The surface that the binder covers on this bacterial DUF6985 domain-containing protein is made of strands, loops and a small stretch of helix. Aromatic and aliphatic side chains lie there among lysines and aspartates, offering a partner both greasy and charged contacts.

The target's sequence: MKMNRKINDSIFGEMEYKFGWFKKEILNLWGNEYEVIIKALTYNENNITEAQRDSYLKLKNNINEISDKSLDFLKDYIVKNYKEKIERKEIFKLVFPKMILFKQNGDFGILCDTSLDEENGFVIIISPKYEVGIQDIFL

The starting design, a 65-residue minibinder that met the target with two helices: NLEEKKKEVKDMSEDLVIEVKKFIEKVKNAGGSVKDLESLYDDAKDILRHSKALIKKIKEVEEEL

This is the structural model for those sequences.
Amino acid sequence: MKMNRKINDSIFGEMEYKFGWFKKEILNLWGNEYEVIIKALTYNENNITEAQRDSYLKLKNNINEISDKSLDFLKDYIVKNYKEKIERKEIFKLVFPKMILFKQNGDFGILCDTSLDEENGFVIIISPKYEVGIQDIFL
Amino acid sequence: NLEEKKKEVKDMSEDLVIEVKKFIEKVKNAGGSVKDLESLYDDAKDILRHSKALIKKIKEVEEEL
Repeated sequence: MKMNRKINDSIFGEMEYKFGWFKKEILNLWGNEYEVIIKALTYNENNITEAQRDSYLKLKNNINEISDKSLDFLKDYIVKNYKEKIERKEIFKLVFPKMILFKQNGDFGILCDTSLDEENGFVIIISPKYEVGIQDIFL
Repeated sequence: NLEEKKKEVKDMSEDLVIEVKKFIEKVKNAGGSVKDLESLYDDAKDILRHSKALIKKIKEVEEEL
């Protein structure tokens, strides 16, 4: 019946409404290319906030730093909670980035599927500070 | 009441994810293609995430009252 509404945001570009403003994008993370969902979270078809736009630019302008730091924090979390040791290259077999979620206040994180916790998944919070946990901590 | 409805929505969304996963496994075991069904599973998980985010937003508003 109802088709998803589309917008062409000045910063995010073309998005459609699917439980927030949604698009797919290929990002280079951890030395790999991933097709991820970019989602600007809203609770109706309200406009994307300036804080969300600023954070998307921060992601794009700092992708290499964010990639390196997110992987370091992810490794530390896995070592602390699941395995005594793990090499960076083995993490890519266990954890798969699926979505970058931008909250209305501009906080954002990388939501991942993982075989280590298929039910809850992981989030790597980038803003307000680097922190890794189950996705629920960021929702 | 609102608390009851929040729990119902969360529970239904969790059940949807479980049932979609079971359905995909059933199709796979019967030798069917699951390619289009993986998109449905992703959608179900997204519905659950949004339900959780909405519930948290409601709590934040309640705490400001």

Each trial made one or more replacements in the current lead, the best design up to that point. All structures and outcomes here were computed, and none was checked at the bench.

Trial 1 made D46E + I47L in the binder's second helix, where Asp46 formed a salt bridge with the target's Lys39 and Ile47 rested against the target's Phe19. The pair was predicted to be neutral and was not kept. Glu46 and Leu47 preserved both contacts, as might be expected of such similar side chains.

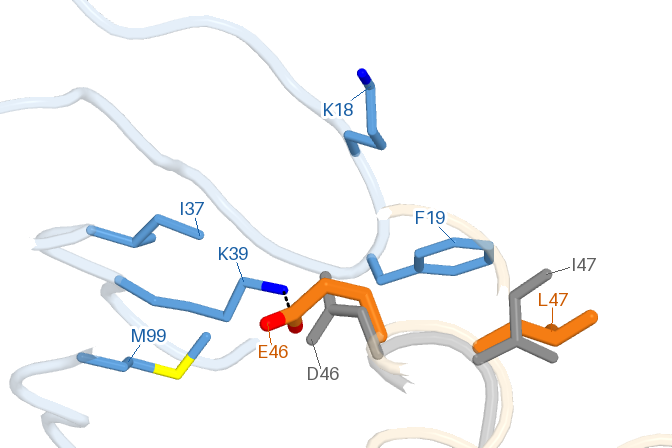
D46E + I47L near the target's Phe19 and Lys39, with old side chains in gray, new ones in orange and target residues in blue. These views use one predicted model apiece and draw its polar contacts as dashes; the discussion ignores those that don't recur across predictions.

Trial 2 tried K6I + I24V in the first helix, at positions with no lasting contact with the target. The variant came out behind in the prediction and could not be placed on the target reliably. Interface contacts don't explain this, though an effect on the binder's own fold is possible.

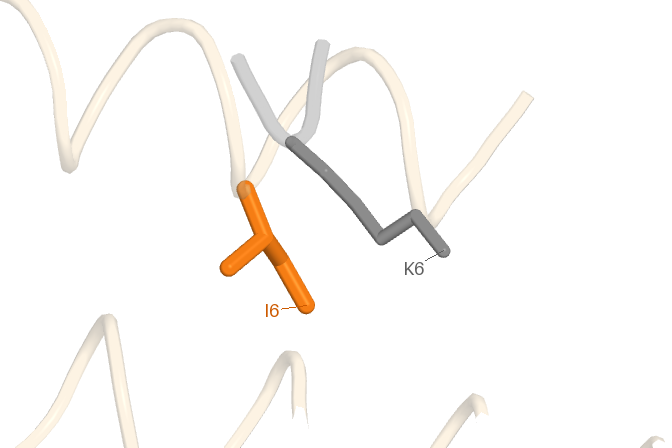
K6I, with the variant laid onto the earlier design's pose and no target residue near enough to draw.

Trial 3 applied D46E alone, lengthening the side chain that paired with the target's Lys39. The modelled interaction stayed about level, so the starting design remained the current lead. The salt bridge survived, suggesting that either acid could reach the flexible lysine.

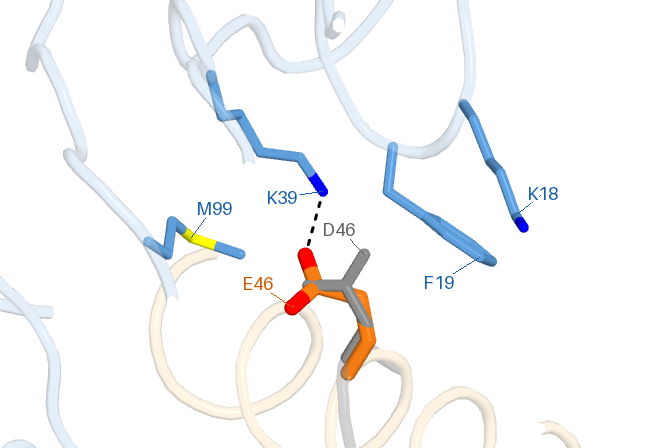
D46E beside the target's Lys18, Phe19, Lys39 and Met99.

Trial 4 combined I47R + K57I. In the current lead, Ile47 lay against the target's Phe19, and Lys57 against its Tyr43. The combination was computed to be unfavorable, and no trustworthy bound arrangement emerged. Arginine may have fitted poorly in a spot that suited both isoleucine and leucine, but the two replacements were not tested apart.

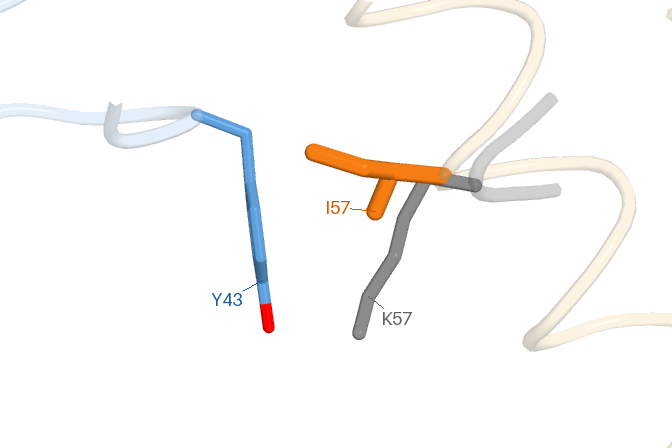
K57I next to the target's Tyr43.

In trial 5, R49E reversed the charge of a second-helix arginine that leaned on the target's Leu111 and Leu139 and hydrogen-bonded to its Gln135. This was predicted to diminish binding sharply, and the binder's placement became uncertain. Arginine can lay its long stem across leucines while its tip donates hydrogen bonds. Glutamate is shorter, and its charge would probably be unwelcome near the target's Asp113.

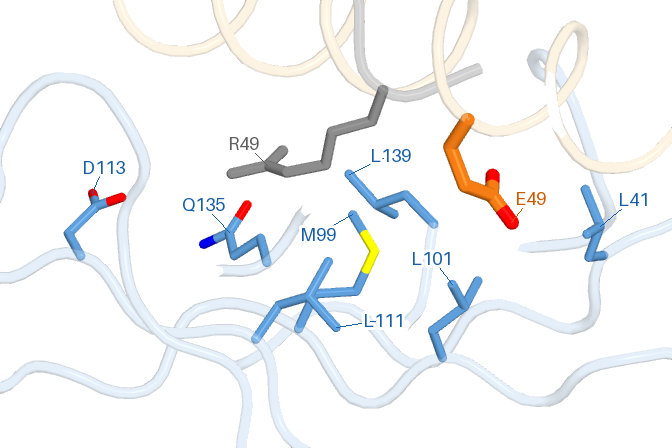
R49E among target residues including Leu111, Asp113, Gln135 and Leu139.

Trial 6 replaced two lysines of the second helix through K45S + K57E. Lys45 had formed a salt bridge with the target's Asp113, and Lys57 had touched its Tyr43. The modelled interaction got stronger, and this variant became the current lead.

Neither new residue held a consistent contact. Instead the binder shifted, losing the salt bridge from its Lys21 to the target's Glu118. Its Glu8 and Asp11 now met the target's Tyr43, and Asp11 also hydrogen-bonded to the target's Asn44. Giving up the lysine contacts may have freed the helices to settle into a better position.

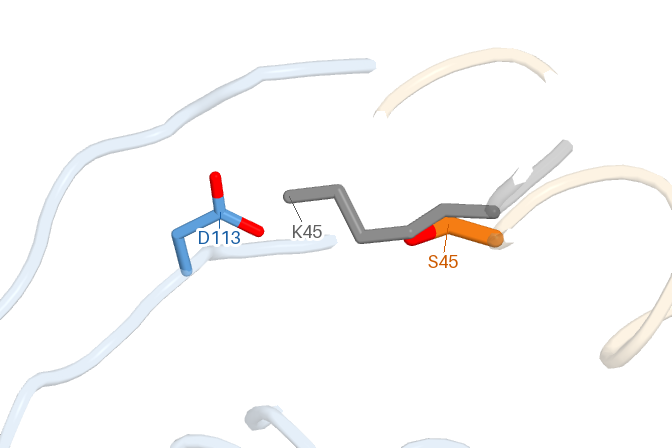
K45S beside the target's Asp113.

Trial 7 introduced M12F + E19K into the first helix. The binder's Met12 sat against the target's Tyr43, while its Glu19 touched the target's Lys18 and Phe19 and formed a salt bridge with that lysine. The variant came out far behind in the prediction, with no dependable docking. Facing one lysine with another could have been responsible, as could the rigid bulk of the binder's new Phe12.

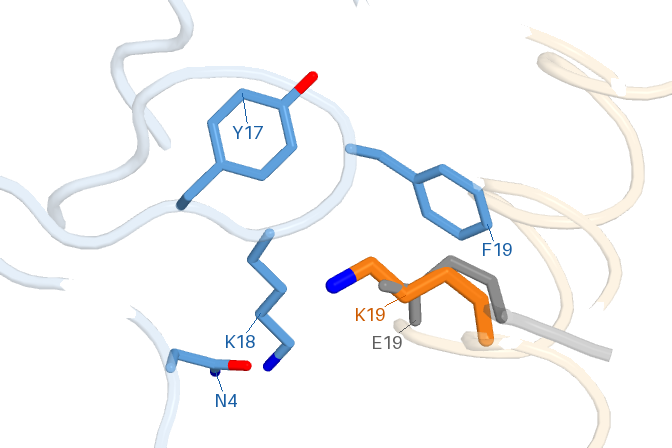
E19K with the target's Asn4, Tyr17, Lys18 and Phe19.

Trial 8, E14I + E19F, changed the same partner of the target's Lys18, along with the binder's Glu14, which only grazed the target's Asn44. The prediction hardly moved, and the current lead stayed. The new isoleucine settled against Asn44, and the new phenylalanine against the target's Tyr17, Lys18 and Phe19. Added nonpolar contact may have roughly paid for the lost salt bridge.

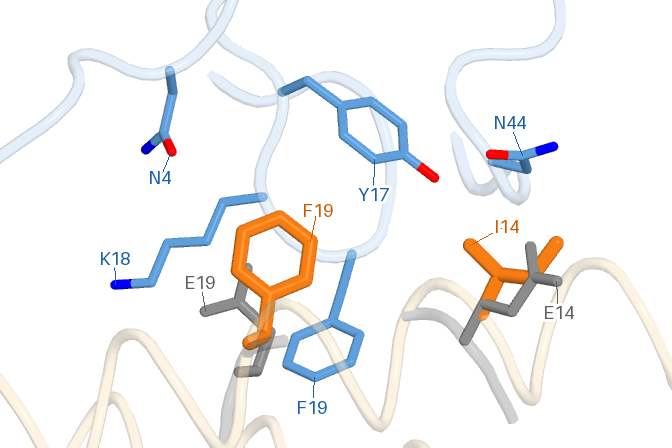
E14I + E19F near the target's Tyr17, Lys18, Phe19 and Asn44.

Trial 9 made H50R in the second helix, where the histidine rested on the target's Phe19. The replacement was predicted to boost binding greatly and joined K45S + K57E in the current lead. Arg50 kept the contact with Phe19, hydrogen-bonded to that residue's backbone and also reached the target's Leu41 and Tyr43. Its length and flat, hydrogen-donating tip probably let it span a patch that histidine could only partly cover.

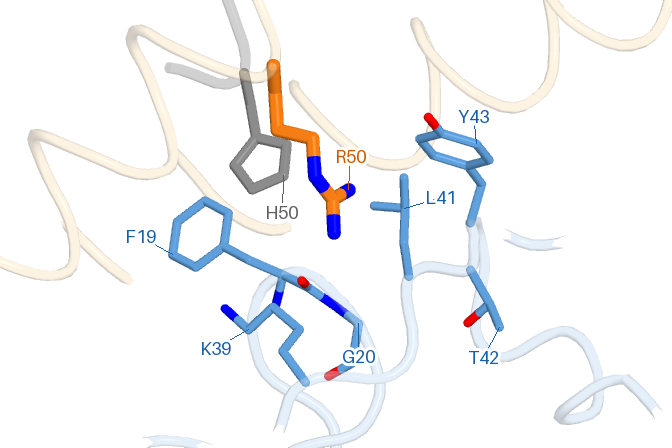
H50R amid target residues including Phe19, Leu41 and Tyr43.

Trial 10 tested D42N + R49H in the second helix. Asp42 brushed the target's Ile37, and Arg49 lay on its Leu111. The pair was predicted to be strongly deleterious, leaving no well-defined complex. Losing arginine's reach at position 49 would fit the result of R49E, although D42N may have contributed.

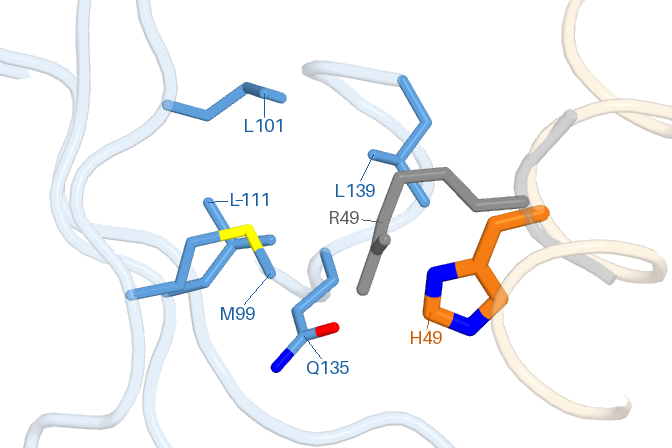
R49H with the target's Met99, Leu101, Leu111, Gln135 and Leu139.

In trial 11, S45K put the original lysine back in place of a serine that had no regular partner on the target. The modelled interaction got much weaker, and the binder no longer found a convincing position. This isolated one half of trial 6 and showed that serine was preferred here, at least in this lead. A long, positive side chain near the target's Asp113 may have been incompatible with the shifted arrangement.

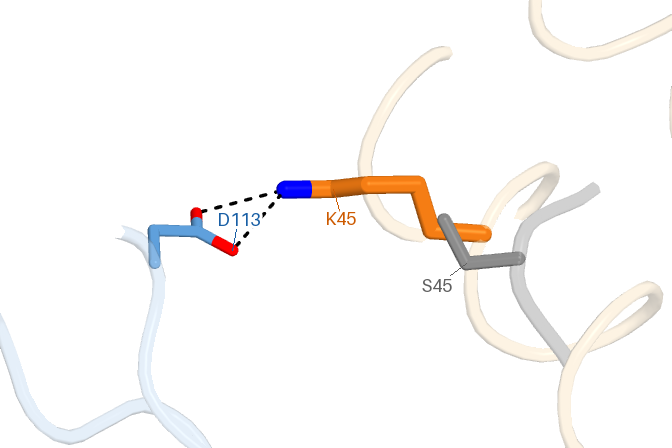
S45K near the target's Asp113.

Trial 12 paired R50Q + K56I. The binder's Arg50 spanned the target's Phe19, Leu41 and Tyr43, whereas its Lys56 only skimmed the target's Leu139. The result was computed to be highly unfavorable. The binder moved, Gln50 retained only the Phe19 contact without the backbone hydrogen bond, and Ile56 just reached the target's Asp136. Given trial 9, losing the arginine was the likelier cause.

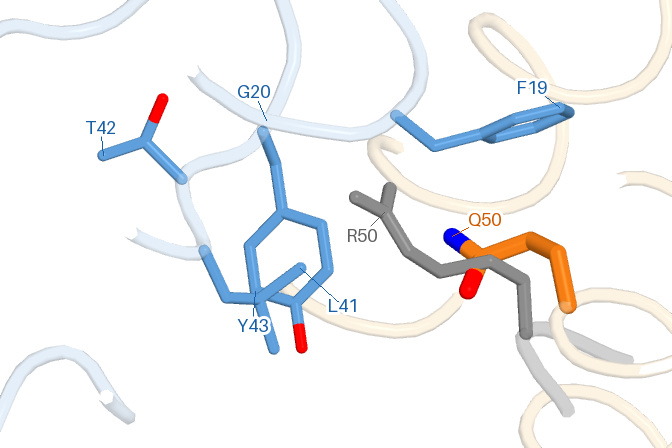
R50Q alongside target residues including Phe19, Leu41 and Tyr43.

Trial 13 made E19M, at a first-helix glutamate that now lay along the target's Tyr17, Lys18 and Phe19. In the prediction it came out far behind, without a reliable binding geometry. Methionine offers neither a negative charge near Lys18 nor the broad ring that may have compensated in trial 8, although that trial involved another lead and a second replacement.

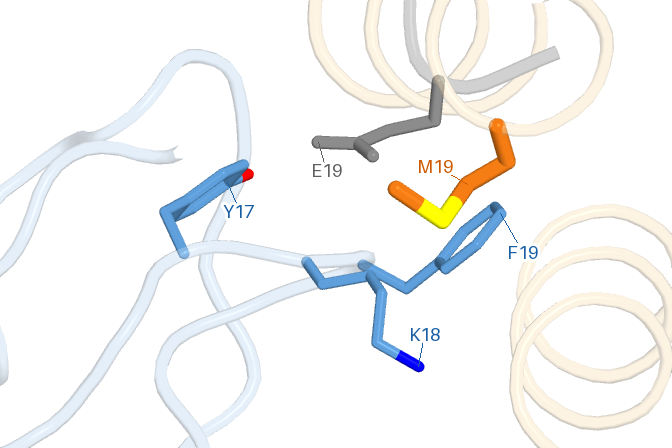
E19M, with the variant laid onto the earlier design's pose, near the target's Tyr17, Lys18 and Phe19.

Trial 14 used K52Y on a second-helix lysine that lay against the target's Asp136 and Leu139 and formed a salt bridge with the aspartate. Binding was predicted to diminish steeply, and the complex was too uncertain to yield contacts. Tyrosine cannot supply the charge, and its stiff ring may have fitted badly where a flexible chain had been.

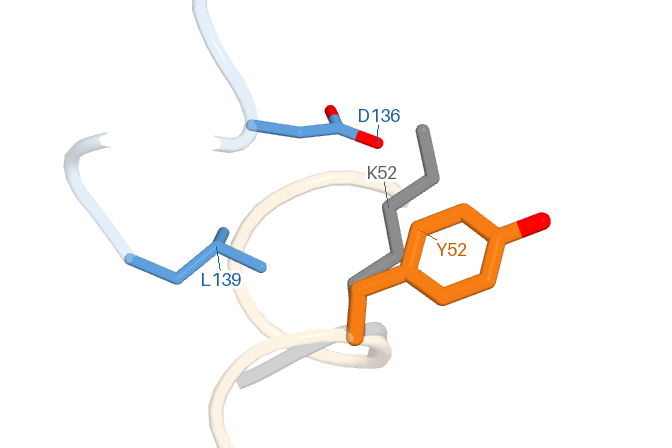
K52Y, with the variant overlaid on the earlier design's pose, beside the target's Asp136 and Leu139.

Trial 15, A53V, enlarged the neighboring binder residue, which made only glancing contact with the target's Leu139. The modelled interaction became far weaker. Val53 did press against Leu139, but the binder's Arg49 moved off the target's Leu111, and its Lys56 came close to the like-charged Lys103 of the target. The branched side chain, also less suited to a helix than alanine, may have gained its contact at its neighbors' expense.

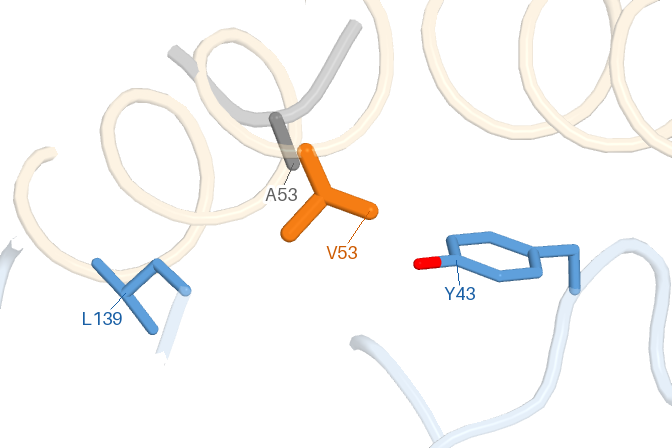
A53V with the target's Tyr43 and Leu139.

Trial 16 brought together Y41K + D46E in the second helix. Tyr41 had no persistent contact with the target, while Asp46 touched the target's Phe19 and paired with its Lys39. The combination was predicted to be beneficial, and both replacements entered the current lead.

Glu46 kept the same partners, and Lys41 came just within reach of the target's Asp113. The binder's Glu8 and Asp11 also returned to the target's Tyr43. A loose attraction to Asp113 or the longer acid might have helped, but neither can take the credit, since D46E had been tested alone only in the starting design.

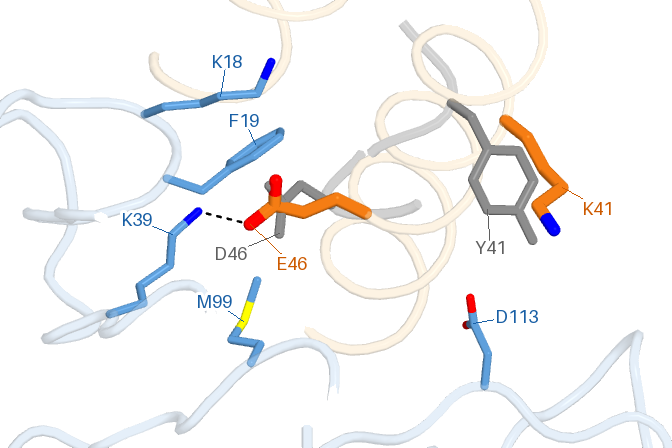
Y41K + D46E near target residues including Phe19, Lys39 and Asp113.

Trial 17 applied M12F + E46D, changing the methionine that lay on the target's Tyr43 and shortening the acid that contacted its Phe19 and Lys39. This was computed to be very unfavorable. Both new residues kept those partners, but the binder's Asp11 left Tyr43, and its Asp11 and Glu14 lost hydrogen bonds to the target's Asn44. Phe12 may have pushed the first helix away from this loop, which would agree with trial 7, though M12F was never tried alone.

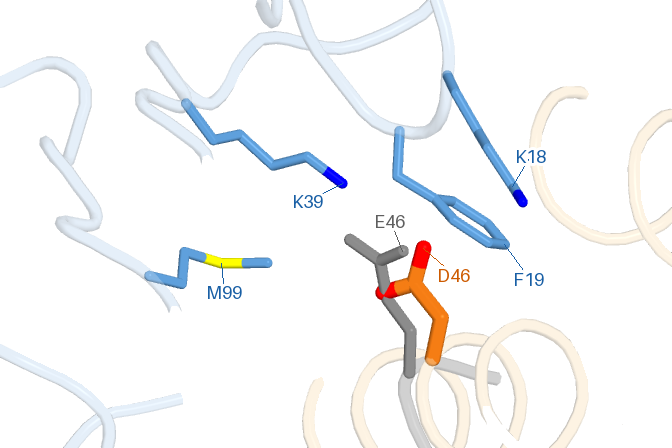
E46D beside the target's Lys18, Phe19, Lys39 and Met99.

Trial 18 made K41R at the lysine that lightly touched the target's Asp113. The exchange was predicted to be neutral, so lysine stayed. Arg41 formed no stable contact, suggesting that this peripheral position did not depend on a precise pairing.

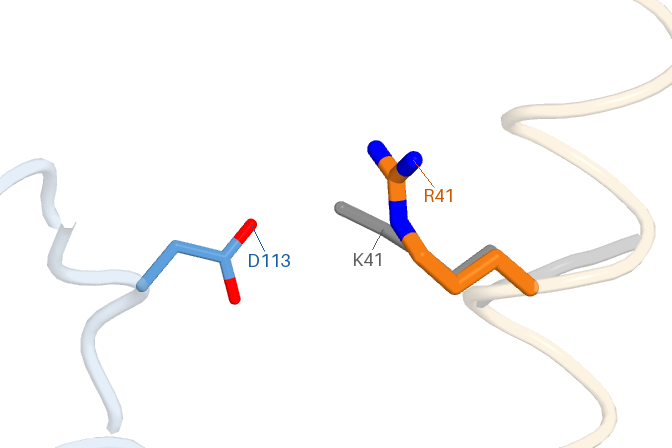
K41R near the target's Asp113.

Trial 19, K41V + R49F, replaced that same lysine together with the binder's Arg49, which lay across the target's Leu111, Gln135 and Leu139 and hydrogen-bonded to the glutamine. The variant came out behind in the prediction. Val41 stayed clear of the target, while Phe49 met the target's Leu101, Gln135 and Leu139 without the hydrogen bond. The ring may have replaced only the nonpolar part of arginine's role, though losing the charge at position 41 could also have mattered.

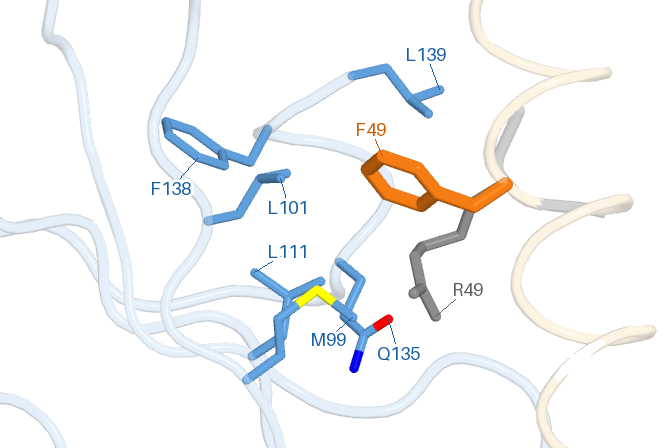
R49F among target residues including Leu101, Leu111, Gln135 and Leu139.

The best design overall was the one from trial 16, carrying Y41K + K45S + D46E + H50R + K57E. It came out far ahead of the starting design in the prediction, and its interface was modelled with confidence.

Its sequence: NLEEKKKEVKDMSEDLVIEVKKFIEKVKNAGGSVKDLESLKDDASEILRRSKALIKEIKEVEEEL

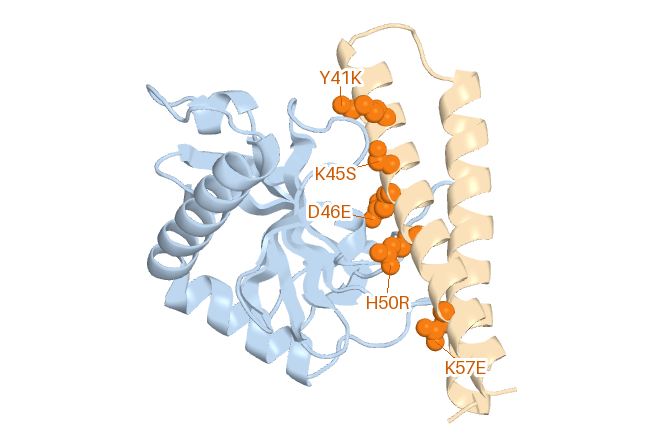
The whole final complex, with the target in pale blue, the binder in pale orange and side chains that differ from the start as orange spheres.

Against this target, the predictions favored long, positive side chains at three positions of the binder's second helix. Arg49 covered the target's Leu111 and Leu139 and hydrogen-bonded to its Gln135. Arg50 lay on the target's Phe19 and Leu41, with its hydrogen bond going in the final model to the backbone of Leu139. Lys52 paired with the target's Asp136.

Around the target's Phe19, the favored design placed aliphatic residues at binder positions 16 and 47. Acids at 19, 42, 43 and 46 answered the target's Lys18, Lys39 and Lys98. On the first helix, Met12 and the acids at 8, 11, 14 and 15 held the loop bearing the target's Tyr43 and Asn44.

The predictions also favored small residues at binder positions 45 and 53, with serine preferred to lysine and alanine to valine. They argued against removing the positive side chains at 49, 50 and 52, against methionine at 19 and, less certainly, against lysine at 19, arginine at 47 or phenylalanine at 12. An extra salt bridge or nonpolar contact seemed worth having only if both helices remained well seated.